Shaping an antibody against a bacterial DUF4170 protein

The starting design is an antibody Fv that sits across helices and strands of a bacterial DUF4170 domain-containing protein. Every structure and outcome here is an in silico prediction, not a measurement.

Target: MTRYWVVGGEYQDTQFDQPAPGTAVRRFGPYDSREDAKAKWQELAWSTVDNAHARFRIEAEKDQSPQSFWVVGGSYRDTSFREPASGKEQWFGPFESYDEAKAEWQKRAWATVDDAMSRFRIEILNGTERPKGA

Starting design: VH: QVQLQQSGAELMKPGASVKISCKSTGYTSTRDSMEWIKQRPGHGLEWIGEIIPYYSFTNYNEKFKGKATFTADTSSNTAYMQLSSLTFEDSAVYYCARGEQTENPGYMAYWGQGTSVTVSS VL: DIVMTQSPSSLSASLGGRVTITCKASQDVGKFFGWYQHRPGKGPRLLIHYASRLHPGIPSRFSGGGSGRDYSFNISNLEPEDIATYYCLQEYKGLTFGGGTKLEIK

The prefixes H: and L: mark the antibody's heavy and light chains, each numbered sequentially; unprefixed residues belong to the target. The first two heavy-chain loops meet Tyr98 and the strand carrying Glu123 and Ile124. The third heavy loop lies against Trp105 and Trp110, on a helix that the light chain also contacts.

What comes of changing H:glycine 106 to serine, L:phenylalanine 32 to methionine, L:tyrosine 50 to arginine and L:glycine 94 to valine? Both aromatic rings lie against Trp110, L:Phe32 also meets Gln106, H:Gly106 grazes the helix, and L:Gly94 makes a backbone hydrogen bond to Asp99. The modelled interaction gets weaker, and the starting design remains the current lead. No reliable pose emerges, but flexible side chains may be poor replacements for rings beside a tryptophan.

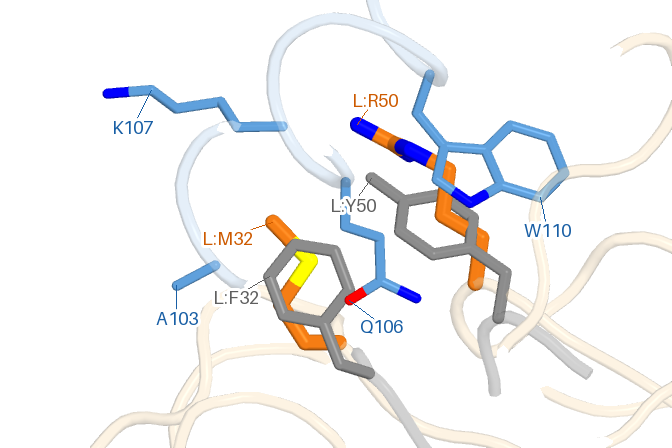
L:Phe32 to methionine and L:Tyr50 to arginine near Gln106 and Trp110, with old side chains gray, new ones orange and target residues blue. Each close-up shows one of several predicted models, with close polar atoms joined by dashes; the text goes by what most predictions agree on, which may be fewer bonds.

How about H:serine 56 to arginine with H:phenylalanine 57 to lysine? The serine has no lasting contact, while the phenylalanine rests on Phe69, Tyr98 and Ile124. The pair is expected to hurt and is dropped. The pose is uncertain, though a charged lysine plausibly suits this hydrophobic patch badly.

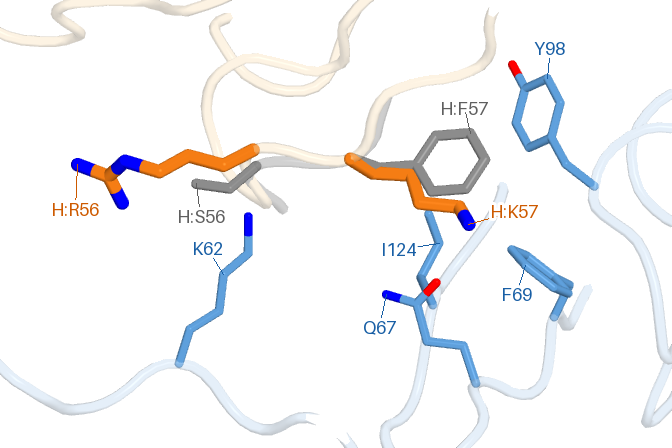
H:Ser56 to arginine and H:Phe57 to lysine, overlaid on the earlier pose near Phe69, Tyr98 and Ile124.

What if H:arginine 31 goes to asparagine and L:lysine 93 to histidine? The arginine forms a salt bridge with Glu123 but sits near the like-charged Arg121; the lysine leans on Asp99. Predicted binding is about unchanged, so the lead stays. Losing an attraction and a repulsion together might cancel out, but there is no dependable pose to check.

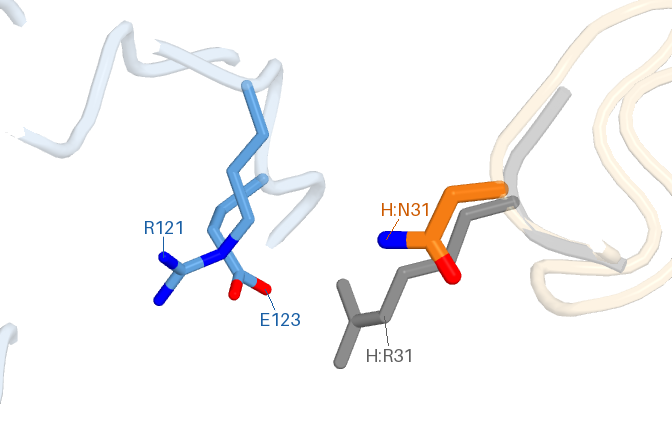
H:Arg31 to asparagine, overlaid on the earlier pose beside Arg121 and Glu123.

What follows from H:tyrosine 55 to aspartate, L:phenylalanine 32 to valine and L:tyrosine 92 to aspartate? H:Tyr55 hydrogen-bonds to Glu123 and lies along it and Ile124, L:Phe32 meets Gln106 and Trp110, and L:Tyr92 touches Ala103. This is a predicted loss and is set aside. Its placement is unclear; removing aromatic surface and putting an acid near Glu123 could both contribute.

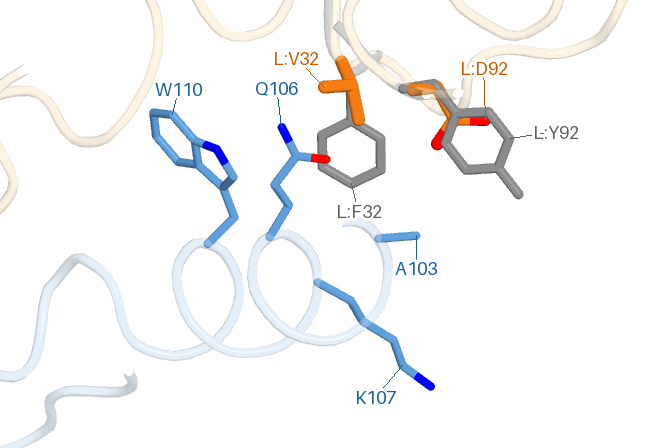
L:Phe32 to valine and L:Tyr92 to aspartate, overlaid on the earlier pose near Ala103, Gln106 and Trp110.

How does the design respond to H:glutamine 101 to isoleucine, H:glutamate 103 to arginine, H:asparagine 104 to serine and L:glutamate 91 to isoleucine? In order, the old residues rest on Trp105, brush Val113, rest on Trp110 and make a backbone hydrogen bond to Lys102. The modelled interaction gets stronger, and this becomes the current lead.

The new heavy-chain side chains touch the target only lightly, but the pose shifts. The backbone bond from L:Ile91 now goes to Gln106, H:Glu50 gains packing on Tyr98 and a salt bridge with Lys102, and H:Pro105 gains a backbone hydrogen bond to Trp110. L:Arg53, L:Tyr92 and L:Lys93 lose their earlier packing. The benefit may come from this reseating as a whole.

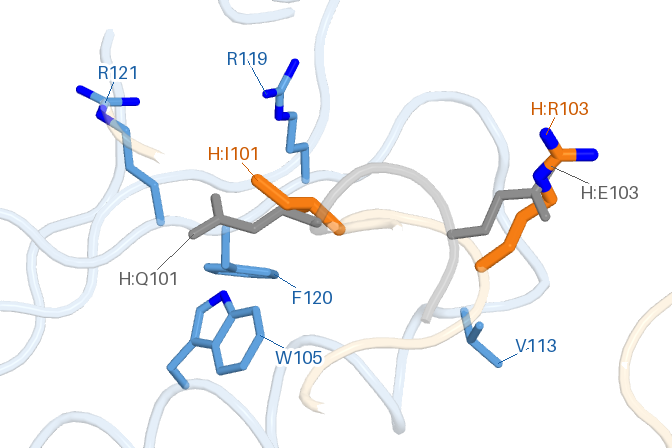
H:Gln101 to isoleucine and H:Glu103 to arginine near Trp105, Val113 and Arg119.

Where do H:tyrosine 55 to arginine, H:phenylalanine 57 to histidine and H:tyrosine 107 to asparagine take the design? The old rings contact Glu123 and Ile124, the hydrophobic patch, and Trp110, respectively. The variant is expected to be a far weaker binder and is discarded. It cannot be placed with confidence, but these more polar side chains probably sacrifice packing.

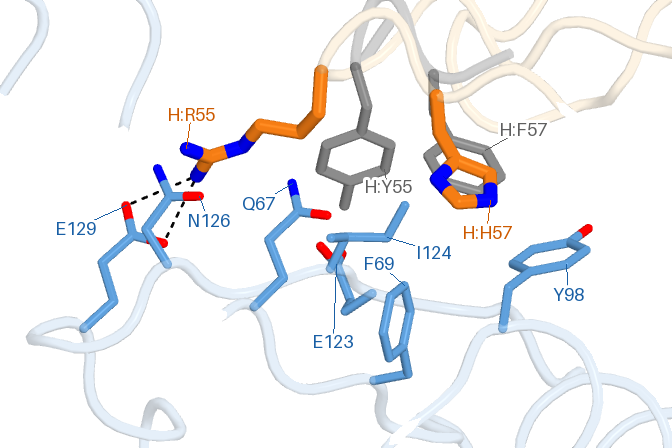
H:Tyr55 to arginine and H:Phe57 to histidine near Phe69, Tyr98, Glu123 and Ile124.

What is the effect of H:tyrosine 55 to phenylalanine, H:phenylalanine 57 to isoleucine, H:threonine 102 to tyrosine and L:tyrosine 92 to isoleucine? H:Tyr55 bonds to Glu123, H:Phe57 covers the hydrophobic patch, H:Thr102 sits against Phe81 and Arg119, and L:Tyr92 now just skims Gln106. The set is expected to reduce affinity, and the lead is unchanged. The geometry is unresolved, although phenylalanine lacks the hydroxyl for bonding to Glu123, and isoleucine may cover the patch less well than a ring.

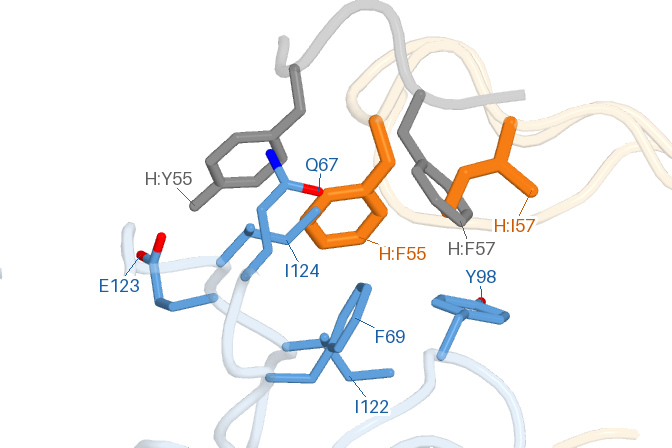
H:Tyr55 to phenylalanine and H:Phe57 to isoleucine near Tyr98, Glu123 and Ile124.

What happens with H:arginine 31 to tyrosine, H:tyrosine 55 to histidine and L:glycine 30 to glutamate? Both heavy-chain residues engage Glu123, the arginine still close to Arg121, while the glycine has no regular contact. The result is a predicted gain and becomes the lead. In a shifted pose, H:Tyr31 lies against Arg121 and Glu123 and hydrogen-bonds to the latter. H:His55 keeps the tyrosine's contacts and adds hydrogen bonds to the backbone of Ile122 and Ile124, while L:Glu30 stays unengaged. Relieved repulsion and bonds to the strand's edge are both plausible causes.

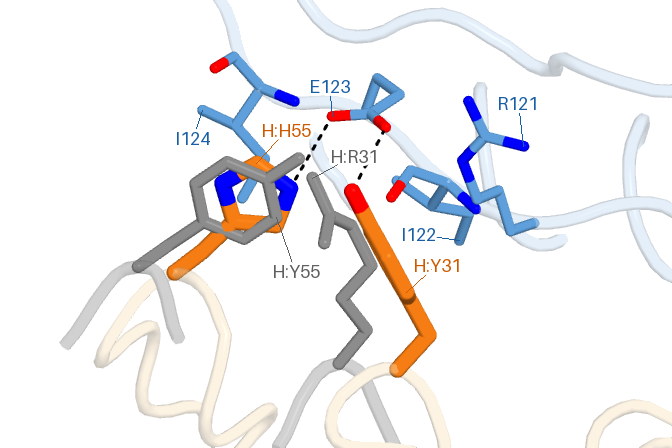
H:Arg31 to tyrosine and H:Tyr55 to histidine along Arg121, Ile122, Glu123 and Ile124.

What about H:phenylalanine 57 to serine, H:glycine 106 to alanine and H:tyrosine 107 to asparagine? The phenylalanine lies on its patch, the glycine grazes Trp105, and the tyrosine presses on Trp110. The modelled interaction gets much weaker, so none is kept. No trustworthy pose results. Both large losses so far remove the rings at H:57 and H:107 together, suggesting that their packing matters without separating their roles.

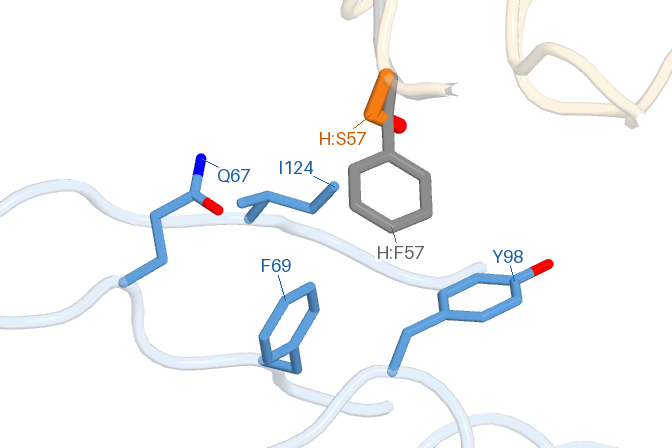
H:Phe57 to serine, overlaid on the earlier pose near Phe69, Tyr98 and Ile124.

How does the lead fare with H:tyrosine 31 to serine, H:isoleucine 52 to methionine, L:tyrosine 50 to histidine and L:isoleucine 91 to threonine? These residues contact Arg121 and Glu123, Tyr98, Trp110 and Gln106, respectively. The combination is expected to hurt and is not adopted. H:Ser31 keeps Arg121 but loses Glu123, H:Met52 only brushes Tyr98 and Ile122, and the salt bridge from H:Glu50 to Lys102 disappears. These losses seem to outweigh an added hydrogen bond from L:Thr91 to Gln106, even though L:His50 still rests on Trp110.

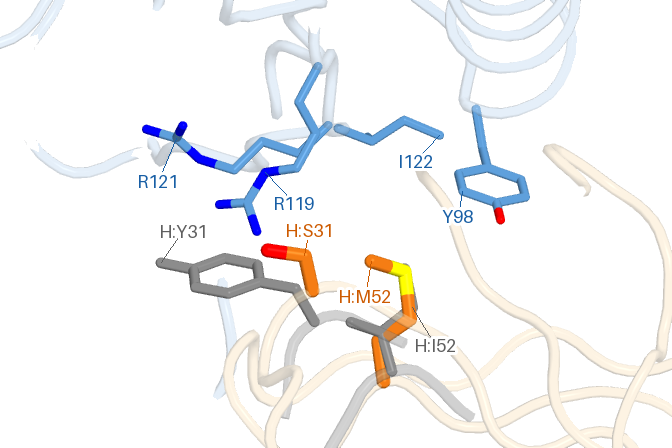
H:Tyr31 to serine and H:Ile52 to methionine near Tyr98, Arg121 and Ile122, with the old binder overlaid on the new pose.

What results from H:tyrosine 31 to glutamate, H:tyrosine 54 to phenylalanine, H:proline 105 to alanine and L:phenylalanine 32 to leucine? H:Tyr31 bonds to Glu123, which H:Tyr54 merely skims. The proline nestles among Trp105, Ala109, Trp110 and Val113, and L:Phe32 meets Gln106 and Trp110. A large predicted loss leaves the lead in place. With no settled pose, the suspects include an acid facing Glu123 and the loss of the proline's rigid, close fit.

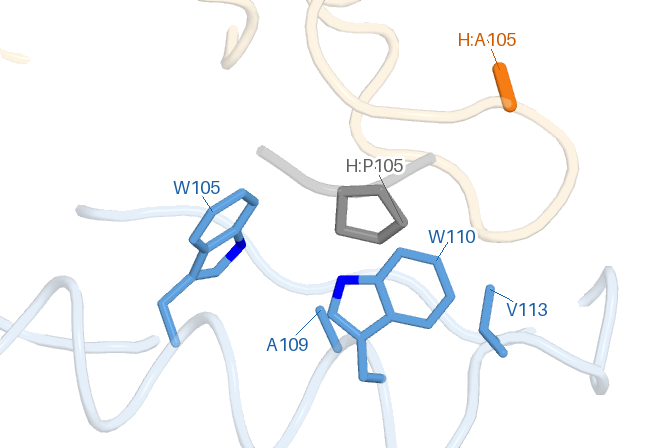
H:Pro105 to alanine, overlaid on the earlier pose among Trp105, Ala109, Trp110 and Val113.

What do H:serine 29 to aspartate and L:phenylalanine 32 to tyrosine do? The serine has no stable contact, and the phenylalanine lies against Gln106 and Trp110. The pair is expected to enhance affinity and is carried forward. H:Asp29 forms a salt bridge with Arg119, a likely source of the gain. L:Tyr32 preserves the ring's packing, whereas methionine, valine and leucine here each appeared in variants predicted to be weaker.

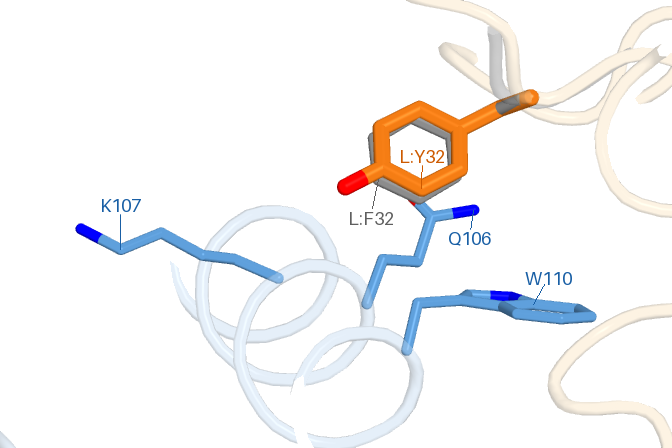
L:Phe32 to tyrosine beside Gln106, Lys107 and Trp110.

What if H:isoleucine 101 and H:serine 104 both go to methionine? The isoleucine by now packs against Trp105, Arg119 and Arg121, while the serine lightly touches Trp110. This is expected to be a weaker binder, so the lead stands. The methionines keep the same partners and L:Arg53 regains Trp110, so the contacts do not explain the decline.

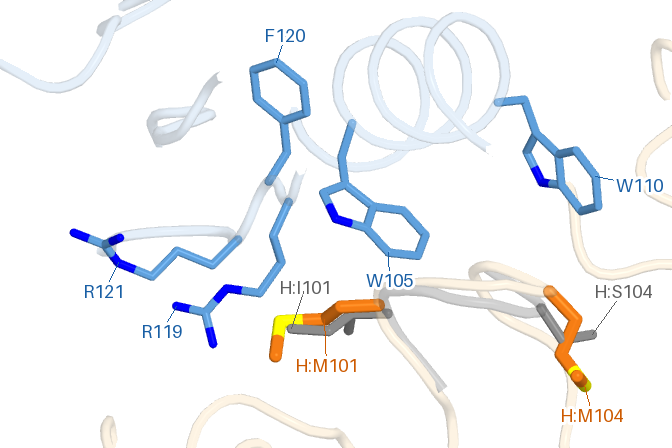
H:Ile101 and H:Ser104 to methionine near Trp105, Trp110, Arg119 and Arg121.

How do H:threonine 58 to alanine, H:glycine 99 to alanine and H:tyrosine 107 to phenylalanine play out? Only the tyrosine has a steady contact, with Trp110. The substitutions are expected to help and are kept. H:Phe107 holds that contact, suggesting the hydroxyl is dispensable, and neither alanine engages the target. The contacts leave the gain unexplained.

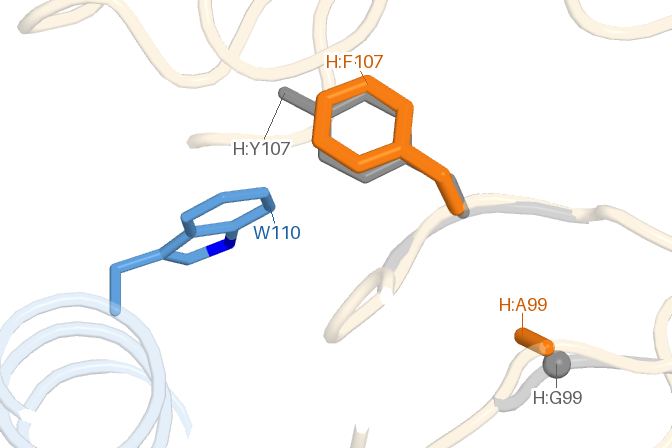
H:Tyr107 to phenylalanine and H:Gly99 to alanine, shown with Trp110.

This last lead is the best overall, carrying the substitutions from trials 5, 8, 12 and 14. It is predicted to bind far more strongly than the starting design, with moderate confidence in its interface.

Final design: VH: QVQLQQSGAELMKPGASVKISCKSTGYTDTYDSMEWIKQRPGHGLEWIGEIIPYHSFANYNEKFKGKATFTADTSSNTAYMQLSSLTFEDSAVYYCARAEITRSPGFMAYWGQGTSVTVSS VL: DIVMTQSPSSLSASLGGRVTITCKASQDVEKYFGWYQHRPGKGPRLLIHYASRLHPGIPSRFSGGGSGRDYSFNISNLEPEDIATYYCLQIYKGLTFGGGTKLEIK

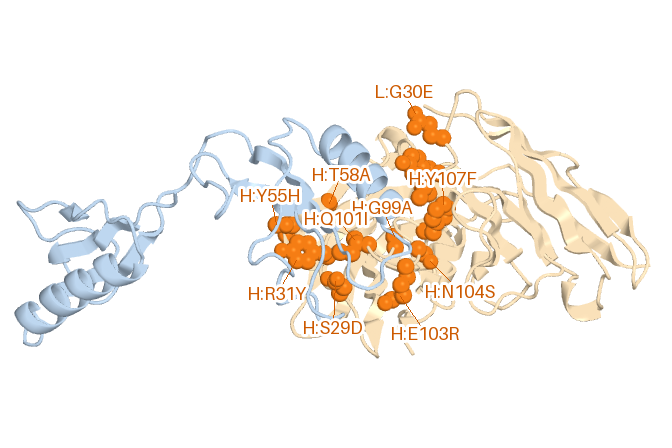
The final complex, with the target pale blue, the binder pale orange and side chains that differ from the start as orange spheres.

Since every trial combines substitutions, the lessons for single positions are inferences. The predictions favor surrounding Trp110 with aromatic rings at H:107, L:32 and L:50, with proline at H:105 against the helix and isoleucine at H:101 on Trp105. Around Tyr98, they favor phenylalanine at H:57 and isoleucine at H:52. Along the Glu123 strand, they favor rings that can also hydrogen-bond: tyrosine at H:31 and histidine at H:55. Complementary charges complete the modelled interface, pairing H:Asp29 with Arg119, H:Glu50 with Lys102 and L:Arg53 with Asp114. The predictions argue against placing acids beside Glu123, trading the packing rings for small, aliphatic or charged side chains, and giving up the proline.